Nanobody variants against an LpdD-like protein

The surface this nanobody covers is an exposed β-strand edge and the helix beside it, on the LpdD-like chaperone-like domain-containing protein from Phascolarctobacterium. All structures and binding outcomes here come from calculation, not experiment.

Target sequence: MATVAGNIELSVTVFLCGEDLNVSVVGGSKGHIGACAIAFLLGKNIEANLTVIDRHKEGALAEDTAKKLTSLFSCVATVSVGIHIDNAEKEEIKLLVRNFEQCIKILIKKLRKII

Starting nanobody sequence: EVQLVESGGGVVQPGGSLRLSCAASGFTFSRYDMYWYRQAAGIERELIASITTRGSTNYVDSVKGRFTISRDNSENTMYLQMNSLRAEDTGLYYCARGAAEVIGNLVIVDNGGEYWGQGTLVTVSS

The two are predicted to dock like this:
């Protein structure tokens, strides 16, 4: 029996809310919401509000992703990030970020075909 | 566990036709976009046709009007009807399953990526 924190599984789920996007990112050894961001257009500008529960990298991931989705699809986007790895090592964090970025890239490609 | 098995390849003269099949198992077929790729000798694998979960299709210009992608969700099978074949269509044809699962208004992506079959060989020659 081995808990494989280095094999960081992520799942990104989007619920299409009309033209808007409700995004949840879950992964790691234990689910724990660390941050949530909402992004939207206010005139010409992209605005975002971020709530961070912990000092994890989840805040930056949530905010950057919400802004990117709003920019690409001209919508309101919420992004909730719940990723936890007990005693995460530096290399595990790098892999998590890489996997997150890969999942978001795949998601954007799919959303372009739906929206 | 996920398996994609291509069939229907063979040798055909220019102007001829072939129908390729891709039998899928190990996942809920109807929830995924499906793709055909081809690879000619010395060239990178090329996406040539796609079909979404709802049946919408897309083709690269070089096959438009000649190739038709379709799917039968009840048989877990995707097809590629290839008409008016040309020498440049010679290559190994791969079936692929997309990385995103679609369930109604939900889209789910994990870091597993796309899955590929072993390919079926199509040779167009005199």
């Amino acid at each position: 029996m081995a808990t494989v924190a280095g094999n960081i599984e992520l799942s990104v789920t989007v619920f299409l809310c009309g033209e808007d996007l409700n995004v949840s990112v879950v992964g790691g050894s234990k689910g724990h919401i660390g941050a949530c961001a909402i992004a939207f257009l206010l005139g010409k500008n992209i605005e975002a509000n971020l709530t961070v529960i912990d000092r994890h990298k989840e805040g930056a991931l949530a905010e950057d992703t919400a802004k990117k989705l709003t920019s690409l699809f001209s919508c309101v986007a919420t992004v909730s990030v719940g990723i936890h790895i007990d005693n995460a090592e530096k290399e595990e964090i790098k892999l998590l970020v890489r996997n997150f970025e890969q999942c978001i890239k795949i998601l954007i490609k799919k959303l372009r075909k739906i929206i | 566990e996920v398996q994609l098995v291509e069939s229907g390849g063979g040798v055909v003269q220019p102007g001829g036709s072939l129908r390729l099949s891709c039998a899928a198992s190990g996942f809920t077929f109807s929830r995924y976009d499906m793709y055909w790729y081809r690879q000619a000798a010395g060239i990178e694998r090329e996406l040539i046709a796609s079909i979404t979960t709802r049946g919408s299709t897309n083709y690269v210009d070089s096959v438009k009007g000649r190739f038709t992608i379709s799917r039968d969700n009840s048989e877990n099978t995707m097809y590629l009807q290839m008409n008016s074949l040309r020498a440049e269509d010679t290559g190994l044809y791969y079936c692929a399953r997309g990385a995103a699962e679609v369930i109604g208004n939900l889209v789910i992506v994990d870091n597993g990526g796309e899955y590929w079959g072993q390919g079926t060989l199509v040779t167009v020659s005199s």

Residues are numbered sequentially along each chain, not by an antibody scheme. The binder's CDR3 loop runs along the strand, where its Asn105, Val107 and Val109 form backbone hydrogen bonds with target Leu16, Val14 and Val12. Binder Asp33, in CDR1, forms a salt bridge with Lys110 on the target helix. Each round mutates the parent, the best design so far. Mutations are always in the binder, and in CDR3 unless noted.

Round 1. Binder Ala100 rests against target Lys110, and binder Asn105 against target Phe15. What do A100W and N105V do?

Result: Predicted binding is greatly reduced, and the binder cannot be placed reliably. Tryptophan may be too bulky beside the helix, though neither mutation is tested alone.

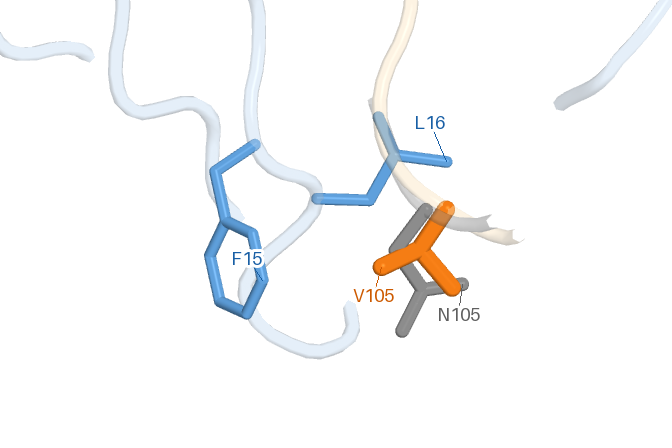
N105V beside target Phe15 and Leu16, with the old side chain gray, the new one orange and target residues blue. Each close-up shows one of several predicted models, with close polar atoms joined by dashes; a bond that most other predictions lack is treated as absent in the text.

Round 2. Binder Val102 grazes target Lys110, while binder Val109 nestles against target Cys103, Ile106 and Leu107. How do V102L and V109T fare?

Result: The calculation strongly disfavors them and finds no dependable complex. Threonine resembles valine in shape but would bring a hydroxyl into a nonpolar patch, a plausible cost.

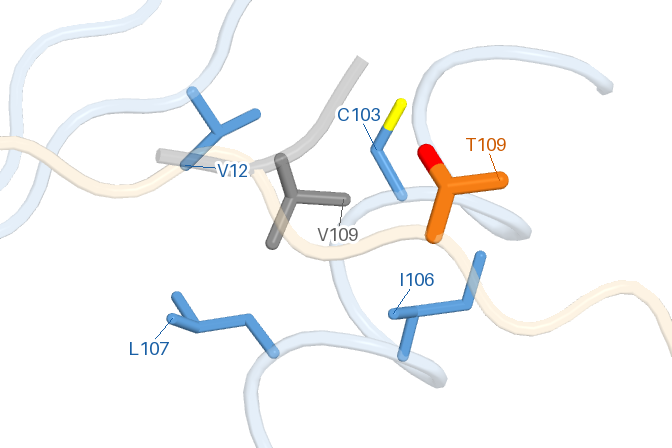
V109T, laid onto the parent's pose, with target Val12, Cys103, Ile106 and Leu107.

Round 3. Binder Ser50, in CDR2, has no lasting target contact, and Ala100 meets target Lys110. What follows from S50H and A100S?

Result: The variant comes out far behind in the prediction, its placement uncertain. Serine may suit the lysine's hydrocarbon stem less well, or histidine may crowd the binder's own loops.

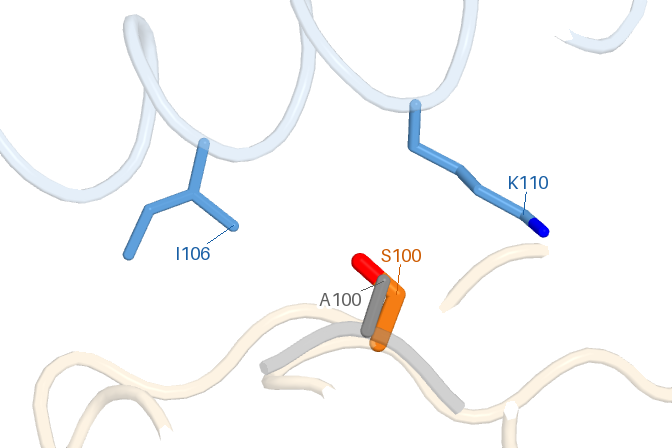
A100S near target Ile106 and Lys110.

Round 4. Binder Gly98 makes no consistent target contact, while Val107 leans on target Leu107. What happens with G98L and V107I?

Result: The pair is predicted to be very damaging, and no trustworthy binding mode emerges. Replacing a small, flexible glycine could distort the base of CDR3.

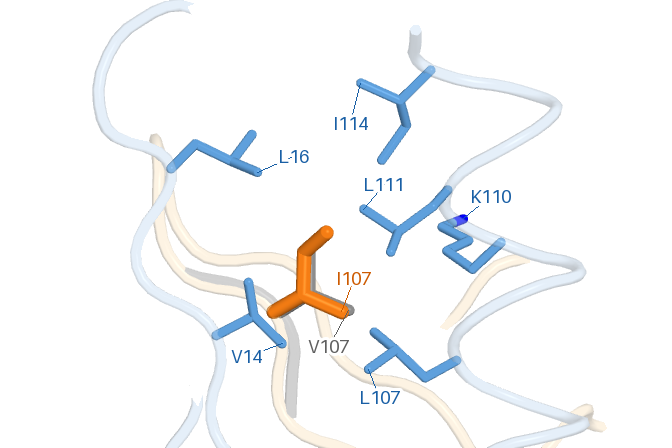
V107I among target Val14, Leu16, Leu107 and Ile114.

Round 5. Binder Val109 sits against the helix, and Asp110 only brushes target Leu10, Ser11 and Cys103. How do V109A and D110N compare with the parent?

Result: Predicted binding falls sharply, with no reliable structure to inspect. Alanine probably leaves valine's hydrophobic site underfilled.

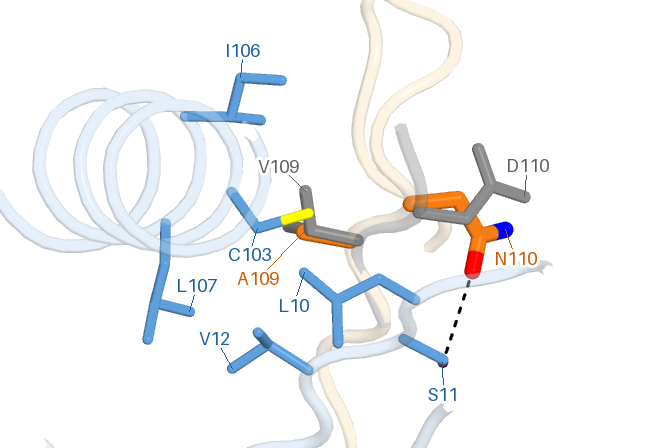
V109A and D110N with target Ser11, Val12, Cys103, Ile106 and Leu107.

Round 6. Binder Val107 touches target Leu107, and binder Asp110 lies loosely by target Ser11. What if V107I is combined with D110N?

Result: This variant comes out ahead in the prediction and becomes the parent. Binder Ile107 keeps the backbone bond to target Val14 and reaches target Leu16, Lys110 and Ile114, while binder Asn110 hydrogen-bonds to target Ser11. Fuller packing and the new polar bond may both contribute. In hindsight, G98L and V109A are the likelier culprits in rounds 4 and 5.

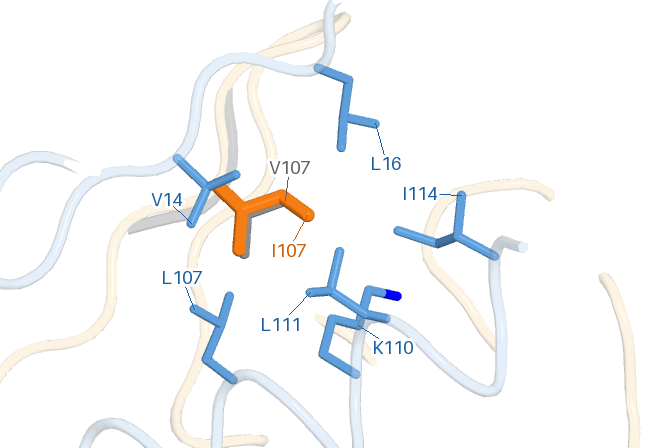
V107I with target Val14, Leu16, Lys110 and Ile114.

Round 7. Binder Asn105 lies against target Phe15 and Leu16, and binder Asn110 bonds to target Ser11. What is the effect of N105V and N110Y?

Result: They are predicted to weaken binding. The binder repositions, with its Val105 bonding to the backbone of target Val12 and touching Met1, Ala2 and Leu10, and its Tyr110 meeting target Leu16 and Ile114. The more hydrophobic side chains may encourage a competing arrangement.

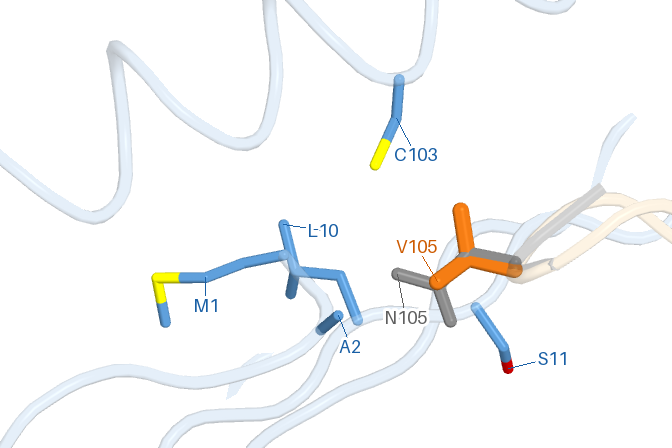
N105V, with the parent laid onto the variant's pose, near target Met1, Ala2 and Leu10.

Round 8. Binder Phe29, in CDR1, has no regular contact with the target, whereas Leu106 covers target Thr13 and Phe15. Where do F29I and L106I leave the design?

Result: Predicted binding is greatly improved, and both mutations pass into the new parent. Binder Ile29 still lacks a steady contact, and binder Ile106 retains only target Phe15. Elsewhere, binder Thr53 gains a hydrogen bond to target Lys110, binder Asn105 trades its packing for another bond to the target Leu16 backbone, and binder Ile107 exchanges target Lys110 for Leu111. The mutated residues' own contacts do not explain the gain. Perhaps β-branched isoleucine steadies the CDR3 strand, or CDR1 settles differently.

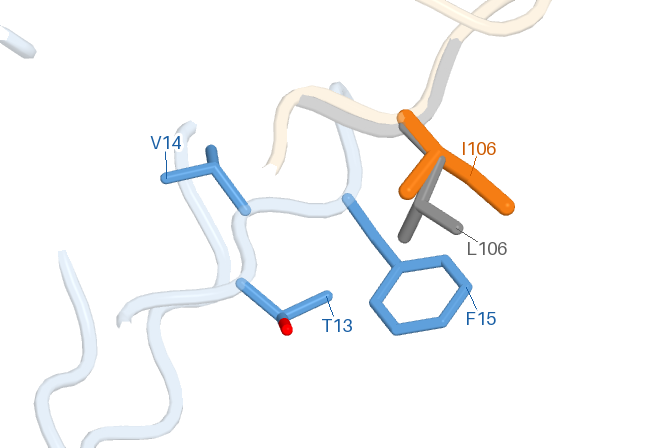
L106I beside target Thr13, Val14 and Phe15.

Round 9. Binder Ile106 contacts target Phe15, and binder Asn110 bonds to target Ser11. What comes of I106P and N110G?

Result: They are heavily disfavored by the calculation, which cannot position the binder with confidence. Both residues are poor strand formers, so the pairing probably suffers.

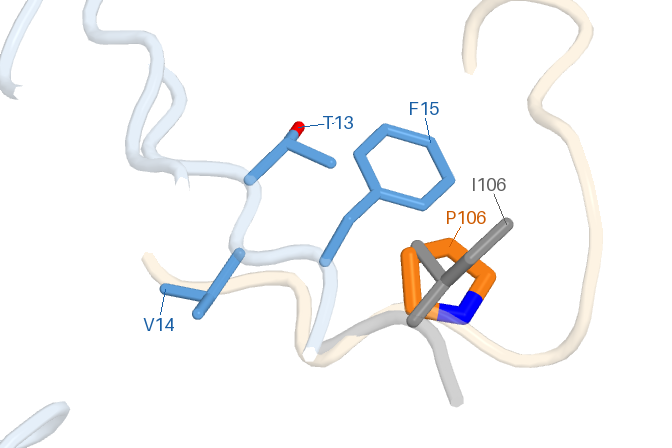
I106P with target Thr13, Val14 and Phe15.

Round 10. Binder Ile107 sits among target Leu16, Leu107, Leu111 and Ile114. Binder Asn111 bonds to the backbone of target Ile8 and Leu10 and touches Glu9 and Asn99. How do I107Q and N111H perform?

Result: Predicted binding is much reduced, and the binder shifts. Its Gln107 makes backbone bonds with target Val12 and Val14 and contacts Thr13, while its His111 merely skims target Leu16. Losing the hydrophobic cluster, the asparagine's bonds or both could account for this.

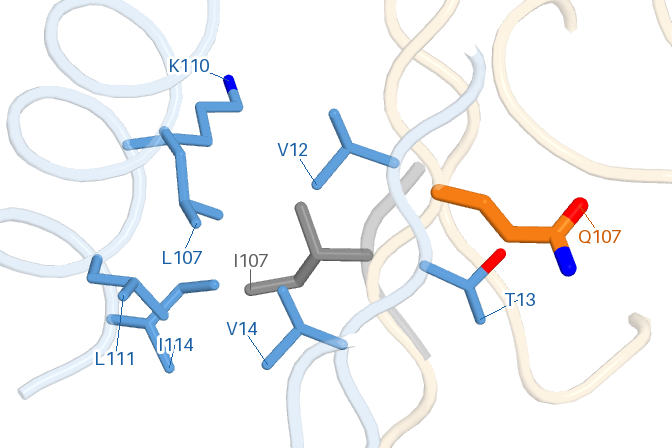
I107Q with target Val12, Thr13, Val14 and Leu111.

Round 11. Binder Asp33 of CDR1 forms salt bridges with target Lys110 and Lys113, and binder Asn110 bonds to target Ser11. What do D33Q and N110H change?

Result: The prediction puts this variant far behind. Binder Gln33 scarcely reaches target Lys113, binder His110 touches target Ser11 without the hydrogen bond, and binder Thr53 loses its bond to target Lys110. Removing the negative charge opposite the lysines is a likely cost.

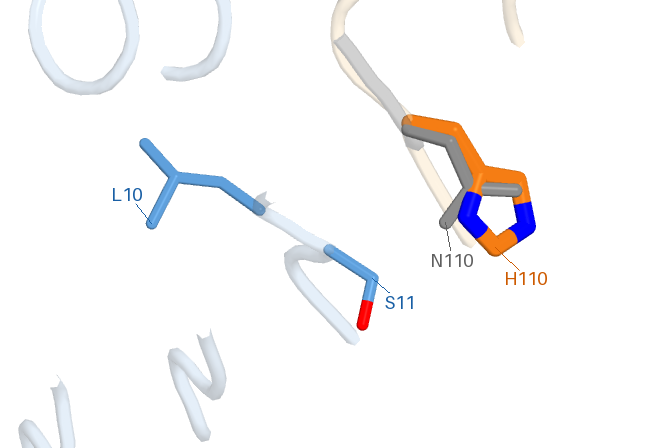
N110H beside target Leu10 and Ser11.

Round 12. Binder Ile108 lightly contacts target Ser11, Val12 and Thr13, while binder Tyr115 has no stable target partner. What about I108L with Y115L?

Result: The calculation disfavors the pair. Binder Leu108 settles on target Thr13 and binder Leu115 stays unengaged, but the binder's Asn110 loses its bond to target Ser11 and its Asn111 stops packing against target Leu10. Giving up a β-branched residue may loosen this stretch.

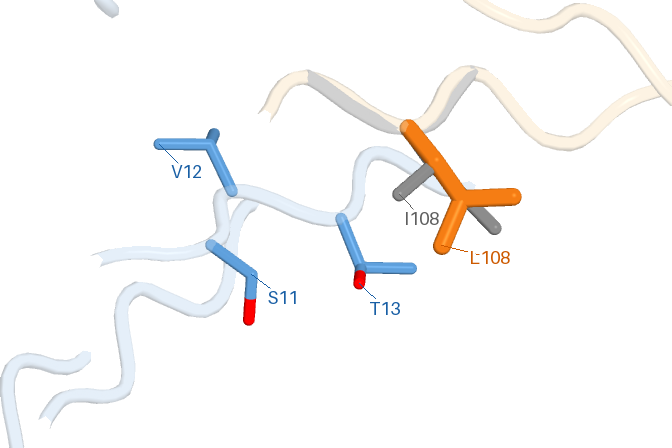
I108L along target Ser11, Val12 and Thr13.

Round 13. Binder Ile107 fills the hydrophobic cluster between strand and helix, and binder Glu114 has no persistent target contact. How does I107T with E114F rank?

Result: It is predicted to weaken binding severely. In an altered pose, binder Thr107 pairs with the backbone of target Val12 and Val14 and touches Thr13, while binder Phe114 finds no steady partner. Threonine is probably too small and polar for the cluster.

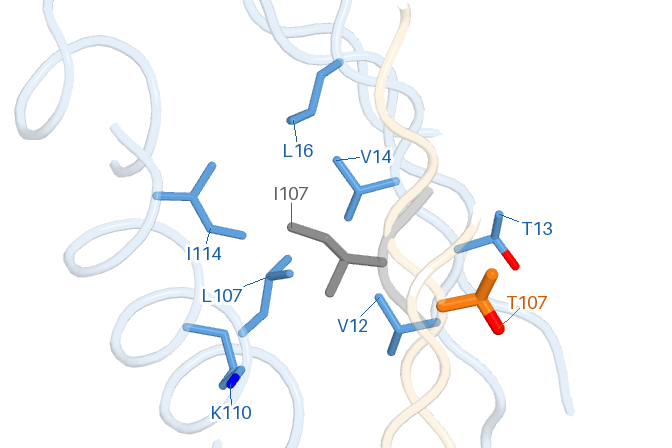
I107T with target Val12, Thr13, Val14 and Leu16.

Round 14. Binder Thr53, in CDR2, bonds to target Lys110, and binder Val109 contacts target Cys103, Ile106 and Leu107. What do T53D and V109H bring?

Result: The variant trails far behind in the prediction, without a credible docked position. Although aspartate could in principle pair with the lysine, histidine is likely too large and polar for valine's site.

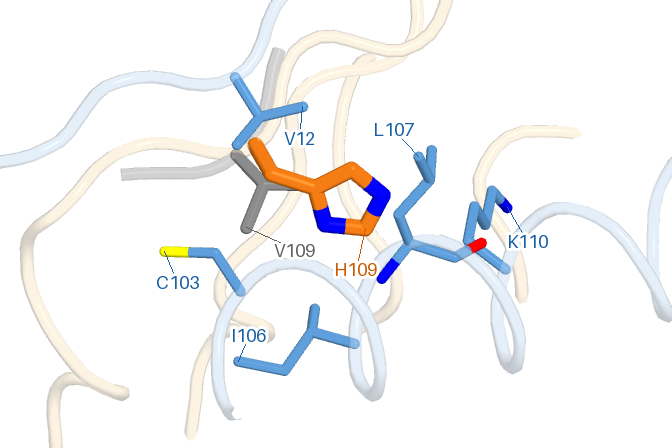
V109H, laid onto the parent's pose, with target Cys103, Ile106 and Leu107.

Round 15. Binder Asn105 bonds to the backbone of target Leu16, and binder Val109 faces the helix. What is expected of N105P and V109I?

Result: Predicted binding is reduced. Binder Pro105 keeps the main-chain bond but lacks asparagine's additional one. Binder Ile109 preserves valine's contacts, yet binder Ile107 loses target Leu111. The missing bond or crowding by the extra methyl group could be responsible.

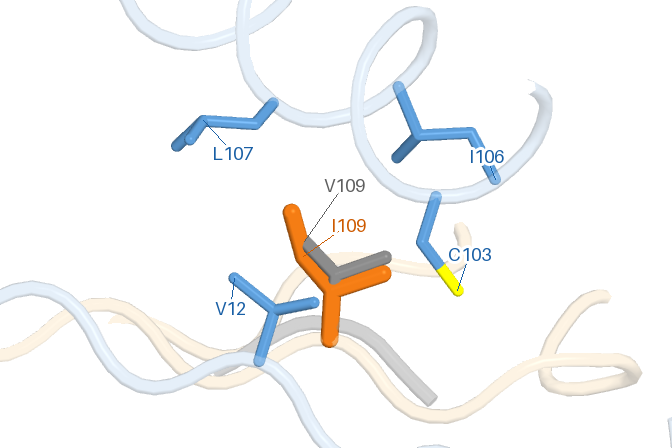
V109I with target Val12, Cys103, Ile106 and Leu107.

Round 16. Binder Ile107 touches target Leu16 and the helix, while binder Glu114 lies outside the interface. How do I107Q and E114W fare together?

Result: They are predicted to be highly damaging. The binder moves, its Gln107 again bonding to target Val12 and Val14 and resting on Thr13, and its Trp114 gains no lasting contact. The resemblance to round 10 points toward glutamine as the cause.

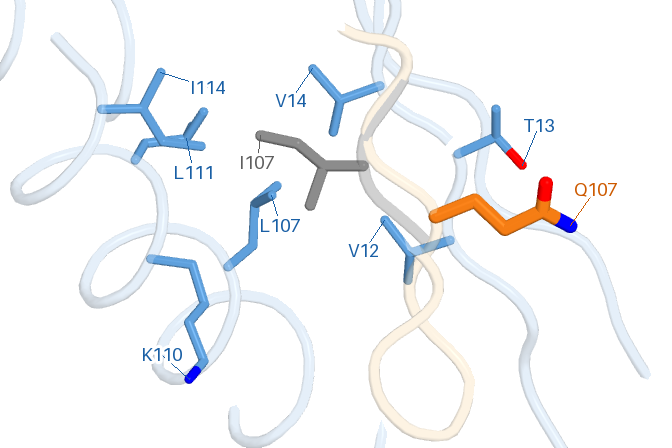
I107Q near target Val12, Thr13, Val14 and Ile114.

Round 17. Binder Ile107 occupies the hydrophobic cluster, and Asn110 bonds to target Ser11. What happens with I107R and N110E?

Result: The calculation strongly disfavors them. In a changed pose, binder Arg107 pairs with target Val12 and Val14 and contacts Thr13, while binder Glu110 lies against target Leu16. Burying a charge in the cluster would presumably be costly.

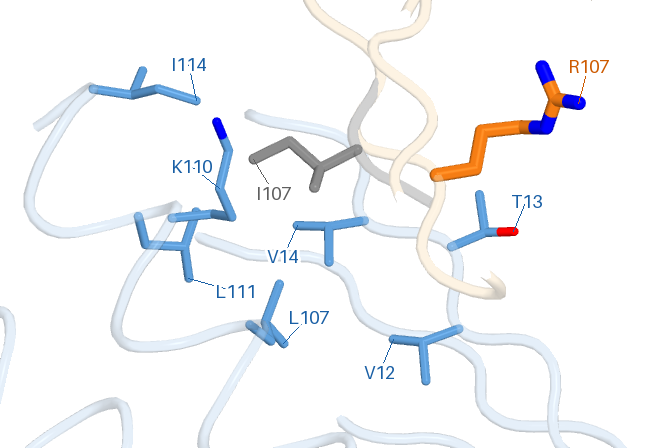
I107R with target Val12, Thr13, Val14 and Leu107.

The best design overall is that of round 8, which carries F29I, L106I, V107I and D110N. It comes out far ahead of the start in the prediction, with a confidently modelled interface.

Final sequence: EVQLVESGGGVVQPGGSLRLSCAASGFTISRYDMYWYRQAAGIERELIASITTRGSTNYVDSVKGRFTISRDNSENTMYLQMNSLRAEDTGLYYCARGAAEVIGNIIIVNNGGEYWGQGTLVTVSS

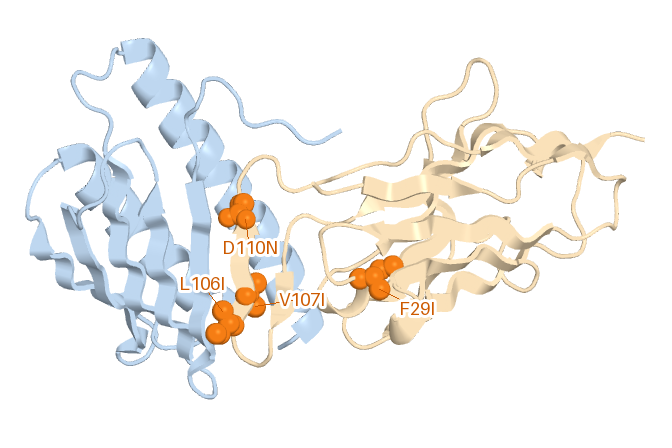
The whole final complex, with the target pale blue, the binder pale orange and side chains that differ from the start as orange spheres.

For this target, the predictions favor a CDR3 that pairs backbone to backbone with target Leu10, Val12, Val14 and Leu16 and turns aliphatic side chains toward the helix. Binder position 107 does best with isoleucine, among target Leu16, Leu107, Leu111 and Ile114, and position 109 with valine, against target Cys103, Ile106 and Leu107. Isoleucines at binder 106 and 108 may help hold the strand shape.

Around that core, the favored design has asparagines at 105, 110 and 111 for hydrogen bonding, small alanines at 99 and 100 against the helix, and Asp33 and Thr53 facing the target's lysines. Because mutations come in pairs, individual preferences remain inferences. The calculations argue against polar or charged residues at binder 107, smaller or polar ones at 109, bulk at 98 or 100, proline or glycine within the pairing strand, and loss of the negative charge at 33.